# Substitutions in a nanobody against ribosome-binding factor A

The target was ribosome-binding factor A from an unclassified Candidatus Xiphinematobacter.

Target sequence: MKYRIERVCKTLRRELGILILKELQFRAPLVSVSSVDATPDLRHAYVYISALGNNQQREDALRVLASHRVYLQHAVSKRITLRYTPHLHFRSDKSIERGIRIIKLMDELGFPDLRSD

Starting nanobody, numbered sequentially along the chain: QVQLQESGGGLVQAGGSLRLSCAASGTGIIIYLMGWYRQAPGKEREFVATITSGGSTVYADSVKGRFTISRDNAKNTVYLQMNSLKPEDTAVYYCAVIAEDLDSDEPPKIYWGQGTQVTVSS

In silico complex, binder last:
Amino acid sequence: MKYRIERVCKTLRRELGILILKELQFRAPLVSVSSVDATPDLRHAYVYISALGNNQQREDALRVLASHRVYLQHAVSKRITLRYTPHLHFRSDKSIERGIRIIKLMDELGFPDLRSD
Amino acid sequence: QVQLQESGGGLVQAGGSLRLSCAASGTGIIIYLMGWYRQAPGKEREFVATITSGGSTVYADSVKGRFTISRDNAKNTVYLQMNSLKPEDTAVYYCAVIAEDLDSDEPPKIYWGQGTQVTVSS
Repeated sequence: MKYRIERVCKTLRRELGILILKELQFRAPLVSVSSVDATPDLRHAYVYISALGNNQQREDALRVLASHRVYLQHAVSKRITLRYTPHLHFRSDKSIERGIRIIKLMDELGFPDLRSD
Repeated sequence: QVQLQESGGGLVQAGGSLRLSCAASGTGIIIYLMGWYRQAPGKEREFVATITSGGSTVYADSVKGRFTISRDNAKNTVYLQMNSLKPEDTAVYYCAVIAEDLDSDEPPKIYWGQGTQVTVSS
């Protein structure tokens, strides 16, 4: 059971991470899926979103994701083999590790800081 | 594994136009940011333009108003439309991306293309 949940969460992170960047537009400069946690019965998945930008841009990213929930669930259901596609809950990721890594890479490229107000 | 394929370079007269393309290939890849850099002979590589996954763009002052960066997220491809080209735009143009291969355990990193030559004659 534990390893099955972990595999589903990894697959959801992969498929949702690809899908949102390919098909959705955000006011925030960068939006990514940091992690996915699922309930043991796999009926609910909590998708943690890291977004670079000001507070309004980050809040807008969550609203865009929530407004596309049904579409995203349907698209992901084509990529995973489960009896039920988990209901997606989009949450702000409080971890900054991925954000720091991407900002460091932007600095290595010599980019201006895209998060400035 | 992320691989970059650049195209669209060539020889053009001053005032002309070129469109560069850079396609990122690989399954399970996420492209966070794509950009163009250039290096003229004997000079340091310099920033030209970048575009984020969210569509935010930044341009070097030397190309603003003449160059337009865009991306096709479905194809993982970035474009650089270069108009009103000048001899000083002559350089090797490199595609750079910040990307993650989700089929590996490696963190996001920078990938560079092989470069494509742009030559603007007077």

All structures and changes in binding described here were predicted by computation, not measured.

## 1. L33I

With L33I in CDR1, predicted binding went up. The binder's Leu33 had rested against target Met106 and Phe111, and isoleucine kept the same partners. Its branch lies closer to the backbone and may have fitted this hydrophobic patch better, although the contacts alone did not explain the gain. This variant became the reference, the design on which further substitutions were made.

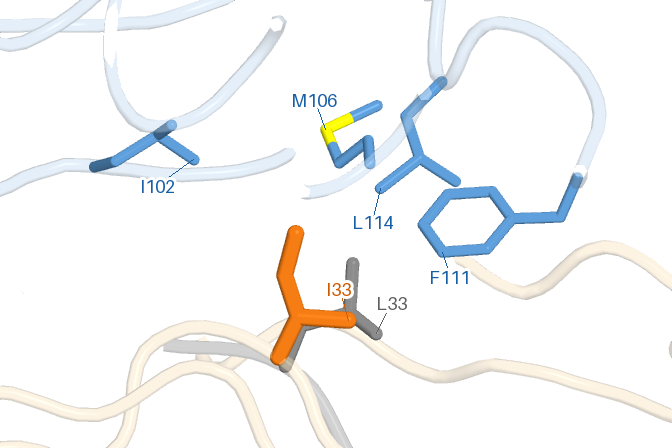
L33I near target Met106 and Phe111, with the old side chain in gray, the new one in orange and target residues in blue. The close-ups each come from a single predicted structure, whose polar contacts are dashed; the text follows the consensus of the predictions, so the two can differ.

## 2. G54K

For the binder carrying G54K in CDR2, modelled association was disfavored relative to the reference. Gly54 had formed a backbone-to-backbone hydrogen bond with target Pro29, whereas the lysine variant could not be placed reliably. Such a close approach of the main chains may leave little room for a long side chain. Glycine was kept.

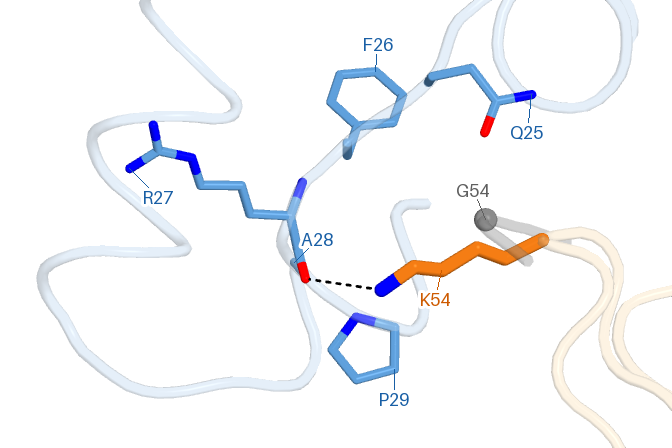
G54K beside target Phe26, Arg27, Ala28 and Pro29.

## 3. G54D

According to the model, G54D likely diminished binding. No dependable arrangement of the complex emerged, so the fate of the hydrogen bond to target Pro29 was unknown. Since side chains of opposite charge both did worse, the position probably depended on glycine's small size or backbone freedom. The reference was unchanged.

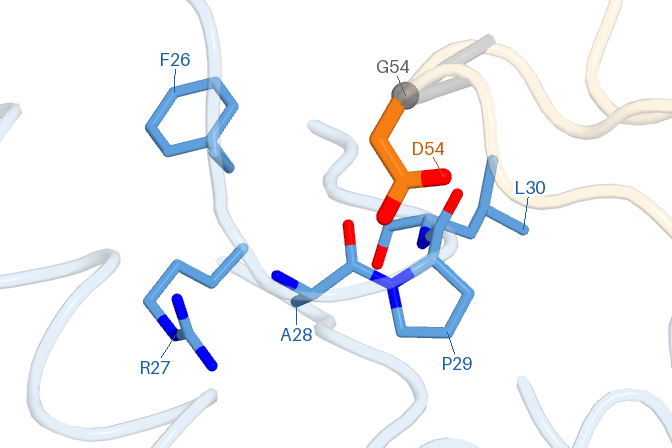
G54D laid onto the reference pose, near target Arg27, Ala28, Pro29 and Leu30.

## 4. G28P/D103G

The binder was altered by G28P/D103G, and its predicted grip loosened. In the reference, Gly28 in CDR1 and Asp103 in CDR3 had each only grazed target Arg14, and the variant's position on the target was uncertain. Proline restricts a loop's backbone, while replacing aspartate with glycine frees it and removes a charge. This variant could not separate those effects, and neither substitution was kept.

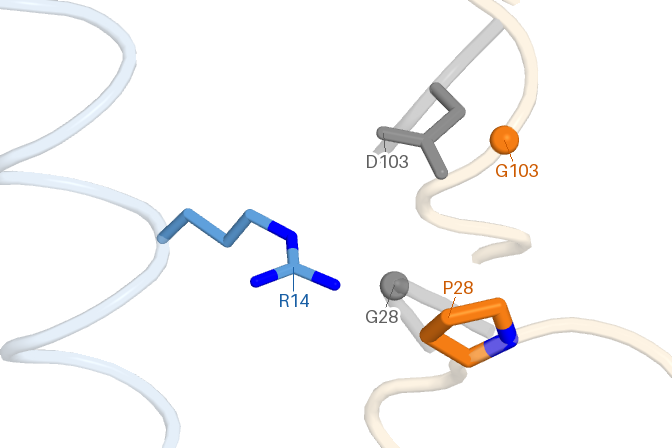
G28P/D103G superimposed on the reference pose, with target Arg14.

## 5. V58K/E100Q

Computed binding went down with V58K/E100Q. Val58 in CDR2 had lain against target Pro112 and Leu114, and Glu100 in CDR3 had formed salt bridges with target Arg13 and Arg98. The new contacts could not be established. Neutral glutamine cannot form a salt bridge, which offered a plausible reason, but a lysine beside nonpolar residues could also have contributed. The pair was dropped.

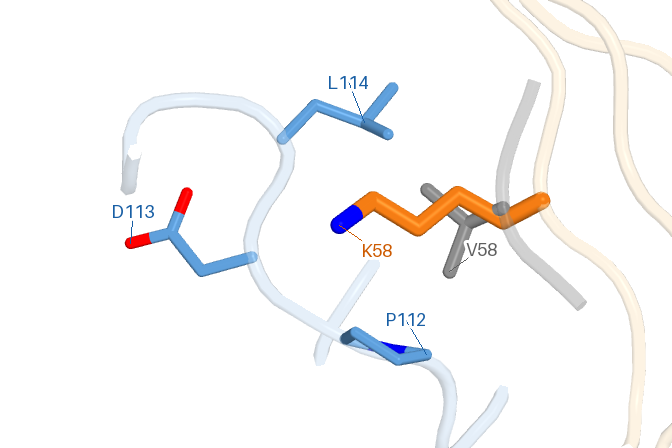
The V58K substitution, with target Pro112, Asp113 and Leu114.

## 6. D103G

With D103G alone, association was predicted to be less favorable than for the reference, and the model did not settle on a trustworthy complex. The binder's Asp103 had made only marginal contact with target Arg14 in the reference, though they had formed a salt bridge in the starting design. Its charge, or its restraint on the loop, may have mattered more than that light contact suggested. D103G was thus harmful even without G28P, and aspartate stayed.

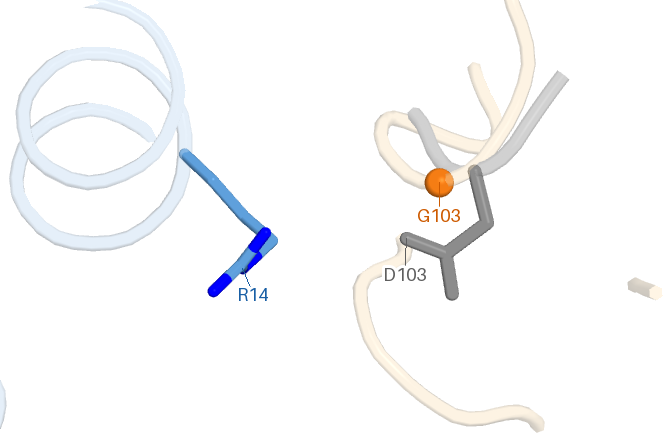
D103G next to target Arg14.

## 7. Y32S/P107S

The model indicated that Y32S/P107S likely weakened binding. Tyr32 in CDR1 had nestled against target Leu30, Ser32 and Ile102, while Pro107 in CDR3 had just brushed target Arg101. The variant gave no reliable geometry to compare. Serine could hardly cover the same surface as an aromatic ring, but losing proline may also have relaxed CDR3, so the cause remained open. Neither change was carried forward.

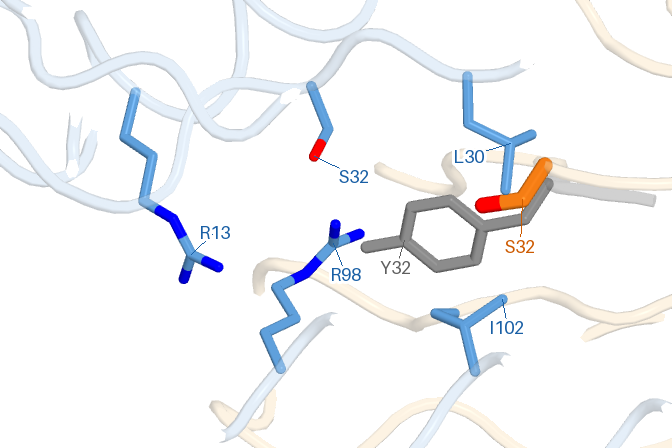
The binder's Y32S substitution among target Leu30, Ser32, Arg98 and Ile102.

## 8. S56W

Introducing S56W in CDR2 tightened the predicted grip greatly. Ser56 had touched target Pro29, and tryptophan preserved that contact while adding a hydrogen bond to the backbone of target Arg27. An indole offers both a flat face that suits a proline ring and an NH that can donate to a carbonyl, which probably explained its fit to this target loop. S56W joined L33I in the reference.

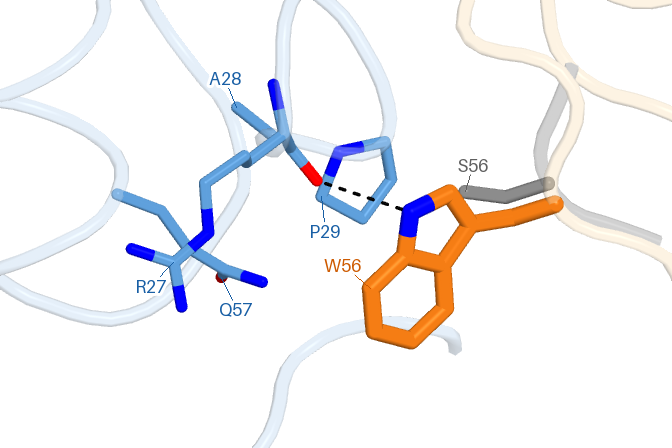
S56W with target Arg27, Ala28, Pro29 and Gln57.

## 9. Y32F

With Y32F, predicted binding fell. In the updated reference, the binder's Tyr32 contacted target Leu30, Ser32 and Ile102 and also hydrogen-bonded to target Arg98. Phenylalanine retained the ring contacts but lost the hydrogen bond, and binder Tyr37 lost contact with target Phe111. The hydroxyl therefore appeared to contribute something beyond the ring, and tyrosine was retained.

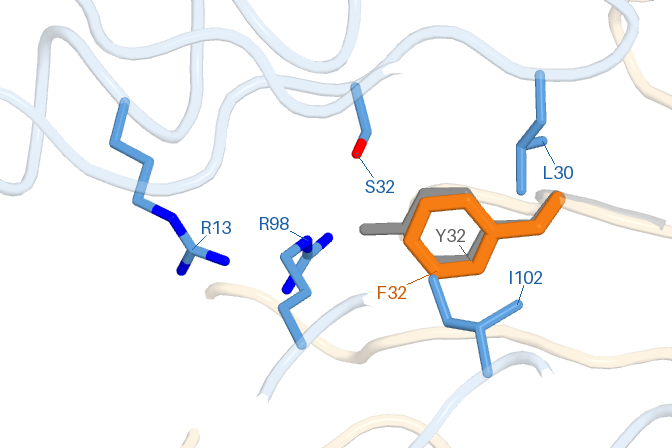
Y32F in the binder, surrounded by target Leu30, Ser32, Arg98 and Ile102.

## 10. Y32R

For the Y32R binder, modelled association was strongly disfavored relative to the reference. Its binding arrangement was too uncertain to interpret. Arginine removed the aromatic ring that had met target Leu30 and Ile102, and would have brought positive charge close to target Arg98. Poorer packing combined with repulsion could explain why it cost more than phenylalanine had. The variant was set aside.

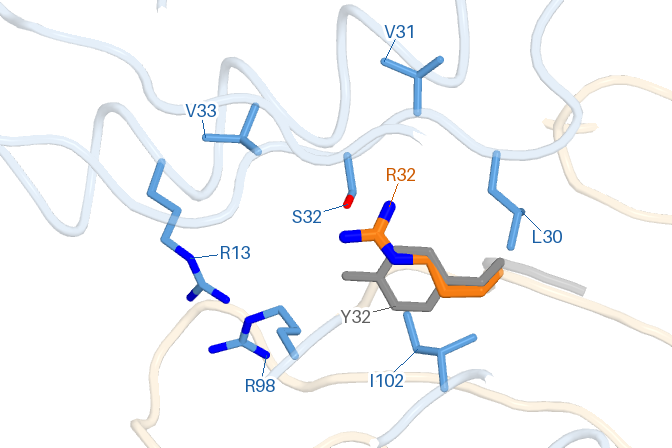
Y32R with target Arg13, Leu30, Ser32, Arg98 and Ile102.

## 11. S53D

By the model's account, S53D in CDR2 likely reduced binding by a large margin. Ser53 had sat against target Leu21, and aspartate reached target Leu30 as well. The added contact was probably a liability, because a carboxylate pressed between leucines gives up water without gaining a compensating partner. Serine remained in the reference.

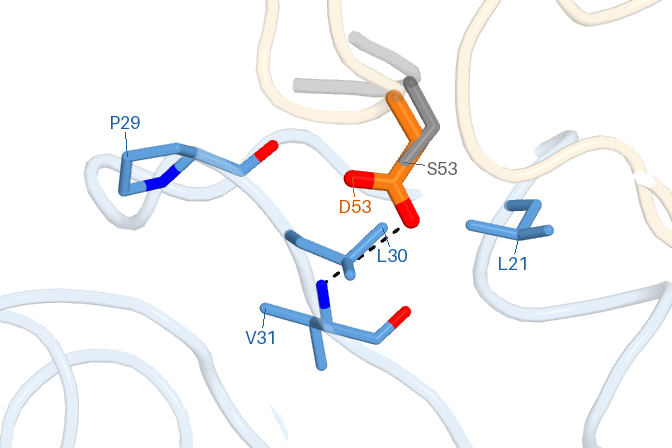
S53D near target Leu21, Pro29, Leu30 and Val31.

## 12. E100D

The E100D substitution loosened the computed grip considerably. Like the binder's Glu100, aspartate formed salt bridges with target Arg13 and Arg98, but contacts shifted elsewhere. Framework residues Tyr37 and Phe47 lost target Phe111, Phe47 also lost target Pro112, and binder Thr52 and Val58 met Phe111 instead. One interpretation is that reaching the arginines with a shorter side chain pulled the binder out of its preferred seating. Glutamate was kept.

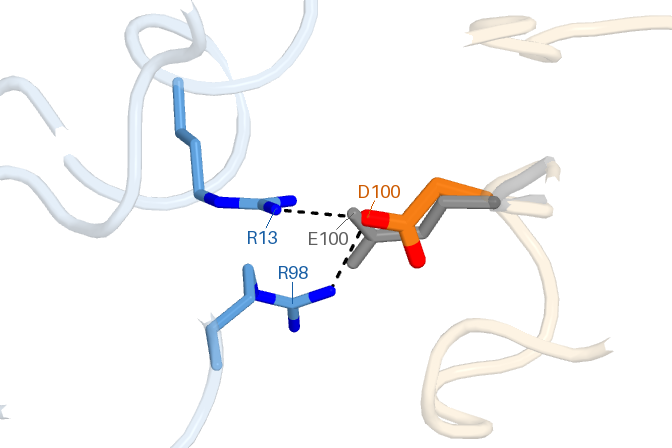
E100D with target Arg13 and Arg98.

## 13. G28D

Predicted binding dropped sharply with G28D. The binder's Gly28 had only skimmed target Arg14 and Ile18, whereas aspartate lay against Arg14 and formed a salt bridge with it. Meanwhile, binder Phe47 lost contact with target Phe111. The local contacts did not explain the drop, though replacing glycine may have strained CDR1 or shifted the framework at a cost greater than the new bridge was worth. Gly28 stayed.

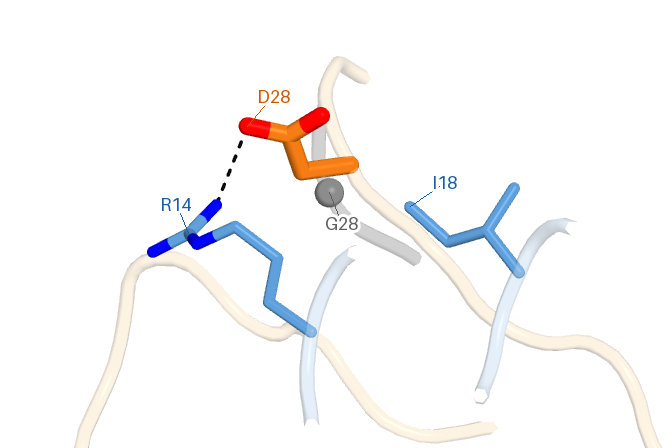
G28D beside target Arg14 and Ile18.

## 14. I98V

With I98V in CDR3, computed association was less favorable than for the reference. Ile98 had spanned Leu105, Met106 and Leu109 on a target helix, but valine reached only Leu105. Being a carbon smaller, it probably left this hydrophobic surface incompletely covered. The substitution was not adopted.

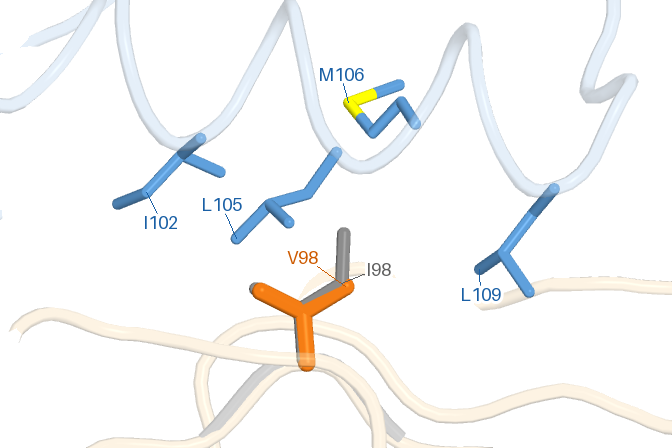
I98V facing target Ile102, Leu105, Met106 and Leu109.

## 15. I30A/V58N

The model suggested that I30A/V58N likely enhanced binding substantially. Ile30 in CDR1 had pressed against target Gly17, while alanine made only faint contact with target Gly17 and Leu21. Asn58 kept the contact that valine had made with target Pro112.

The gains appeared elsewhere. Binder Tyr32 met target Leu21, binder Leu102 met target Gly17, and the backbone of framework Ala74 hydrogen-bonded to target Lys22. A smaller residue at position 30 may have let the binder settle closer to this helix, but neither substitution was tested alone, so the credit belonged to the pair. Both entered the reference.

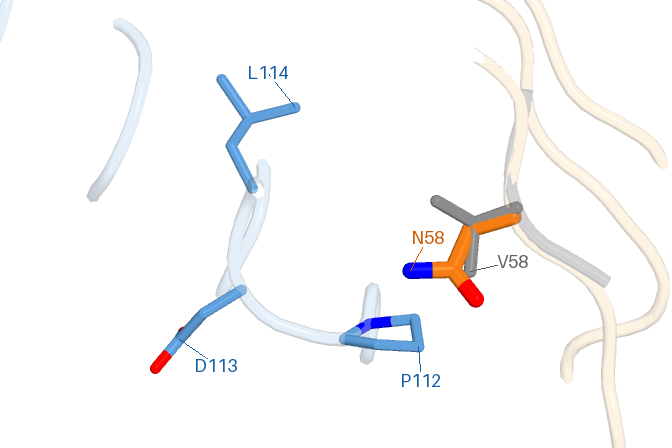
The V58N substitution, with target Pro112, Asp113 and Leu114.

## 16. P108M

Changing CDR3 by P108M left the predicted grip about as it was. Pro108 had made a backbone hydrogen bond to target Arg101 and touched target Ile102. Methionine preserved these interactions and added packing against target Arg101 and Leu105, but binder Tyr32 lost its contact with Ile102. That loss, or the cost of ordering a flexible side chain, may have offset the gains. The reference kept proline.

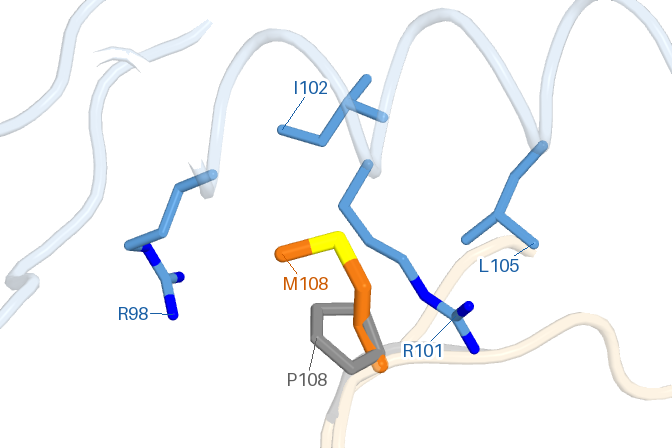
P108M near target Arg101, Ile102 and Leu105.

## 17. L102G

With L102G in CDR3, modelled binding fell steeply. The binder's Leu102 had covered Arg14, Gly17 and Ile18 on a target helix, while glycine scarcely reached Arg14. Neighboring binder Asp103 also lost the packing and salt bridge that it made with Arg14 in this reference. Leucine thus seemed both to supply nonpolar surface and to hold the loop in position, and it was retained.

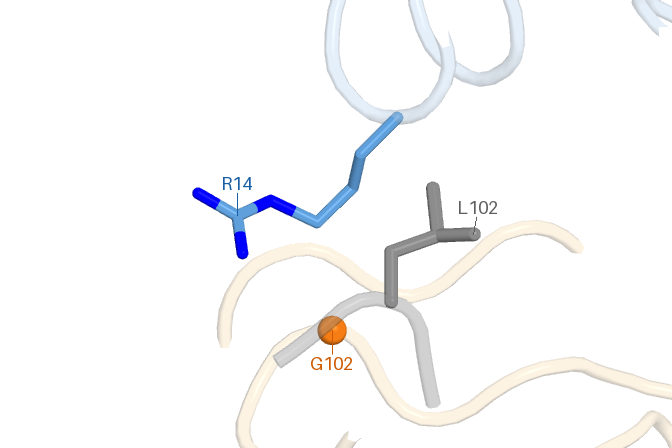
L102G and target Arg14, with the reference binder laid onto the variant's pose.

## The best design and what the target favors

The best design was variant 15, which carried I30A/L33I/S56W/V58N. It was predicted to bind far better than the starting nanobody, and its interface was modelled with confidence.

Final sequence: QVQLQESGGGLVQAGGSLRLSCAASGTGIAIYIMGWYRQAPGKEREFVATITSGGWTNYADSVKGRFTISRDNAKNTVYLQMNSLKPEDTAVYYCAVIAEDLDSDEPPKIYWGQGTQVTVSS

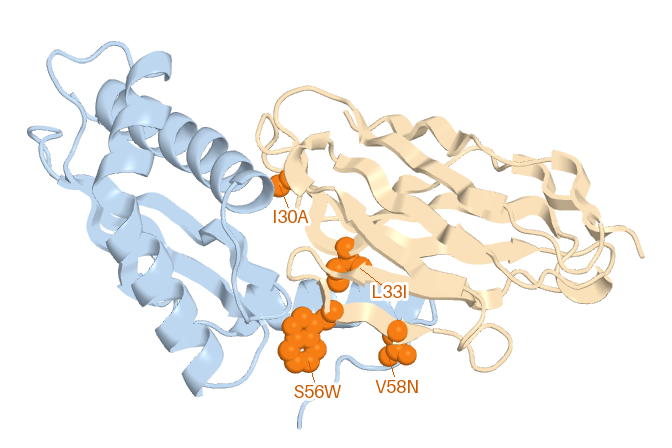
The final complex, with the target in pale blue, the binder in pale orange and the I30A/L33I/S56W/V58N side chains as orange spheres.

Against the target's hydrophobic stretch from Leu105 to Pro112, the predictions favored closely fitted nonpolar side chains, with isoleucine preferred to leucine at binder position 33 and to valine at 98. Binder Tyr37, Phe47, Thr50, Ile110 and Trp112 also lined this surface, but were never varied. At the target's Arg27 to Pro29 loop, the preferred binder residues were tryptophan at 56 and glycine at 54, both hydrogen-bonded to the target backbone. Binder Ala30 and Asn58 were favored as a pair.

Around the target's arginines, the model favored binder Tyr32 with its hydroxyl bonded to Arg98, the full reach of Glu100 toward Arg13 and Arg98, and Asp103 near Arg14, supported by a bulky hydrophobic Leu102.

The predictions argued against charged residues at binder position 54, aspartate at 28 or 53, arginine at 32, and trimming the CDR3 side chains at 98, 100, 102 or 103. An extra contact or salt bridge did not by itself improve predicted binding, and the favored substitutions were those that left the rest of the interface intact or added to it.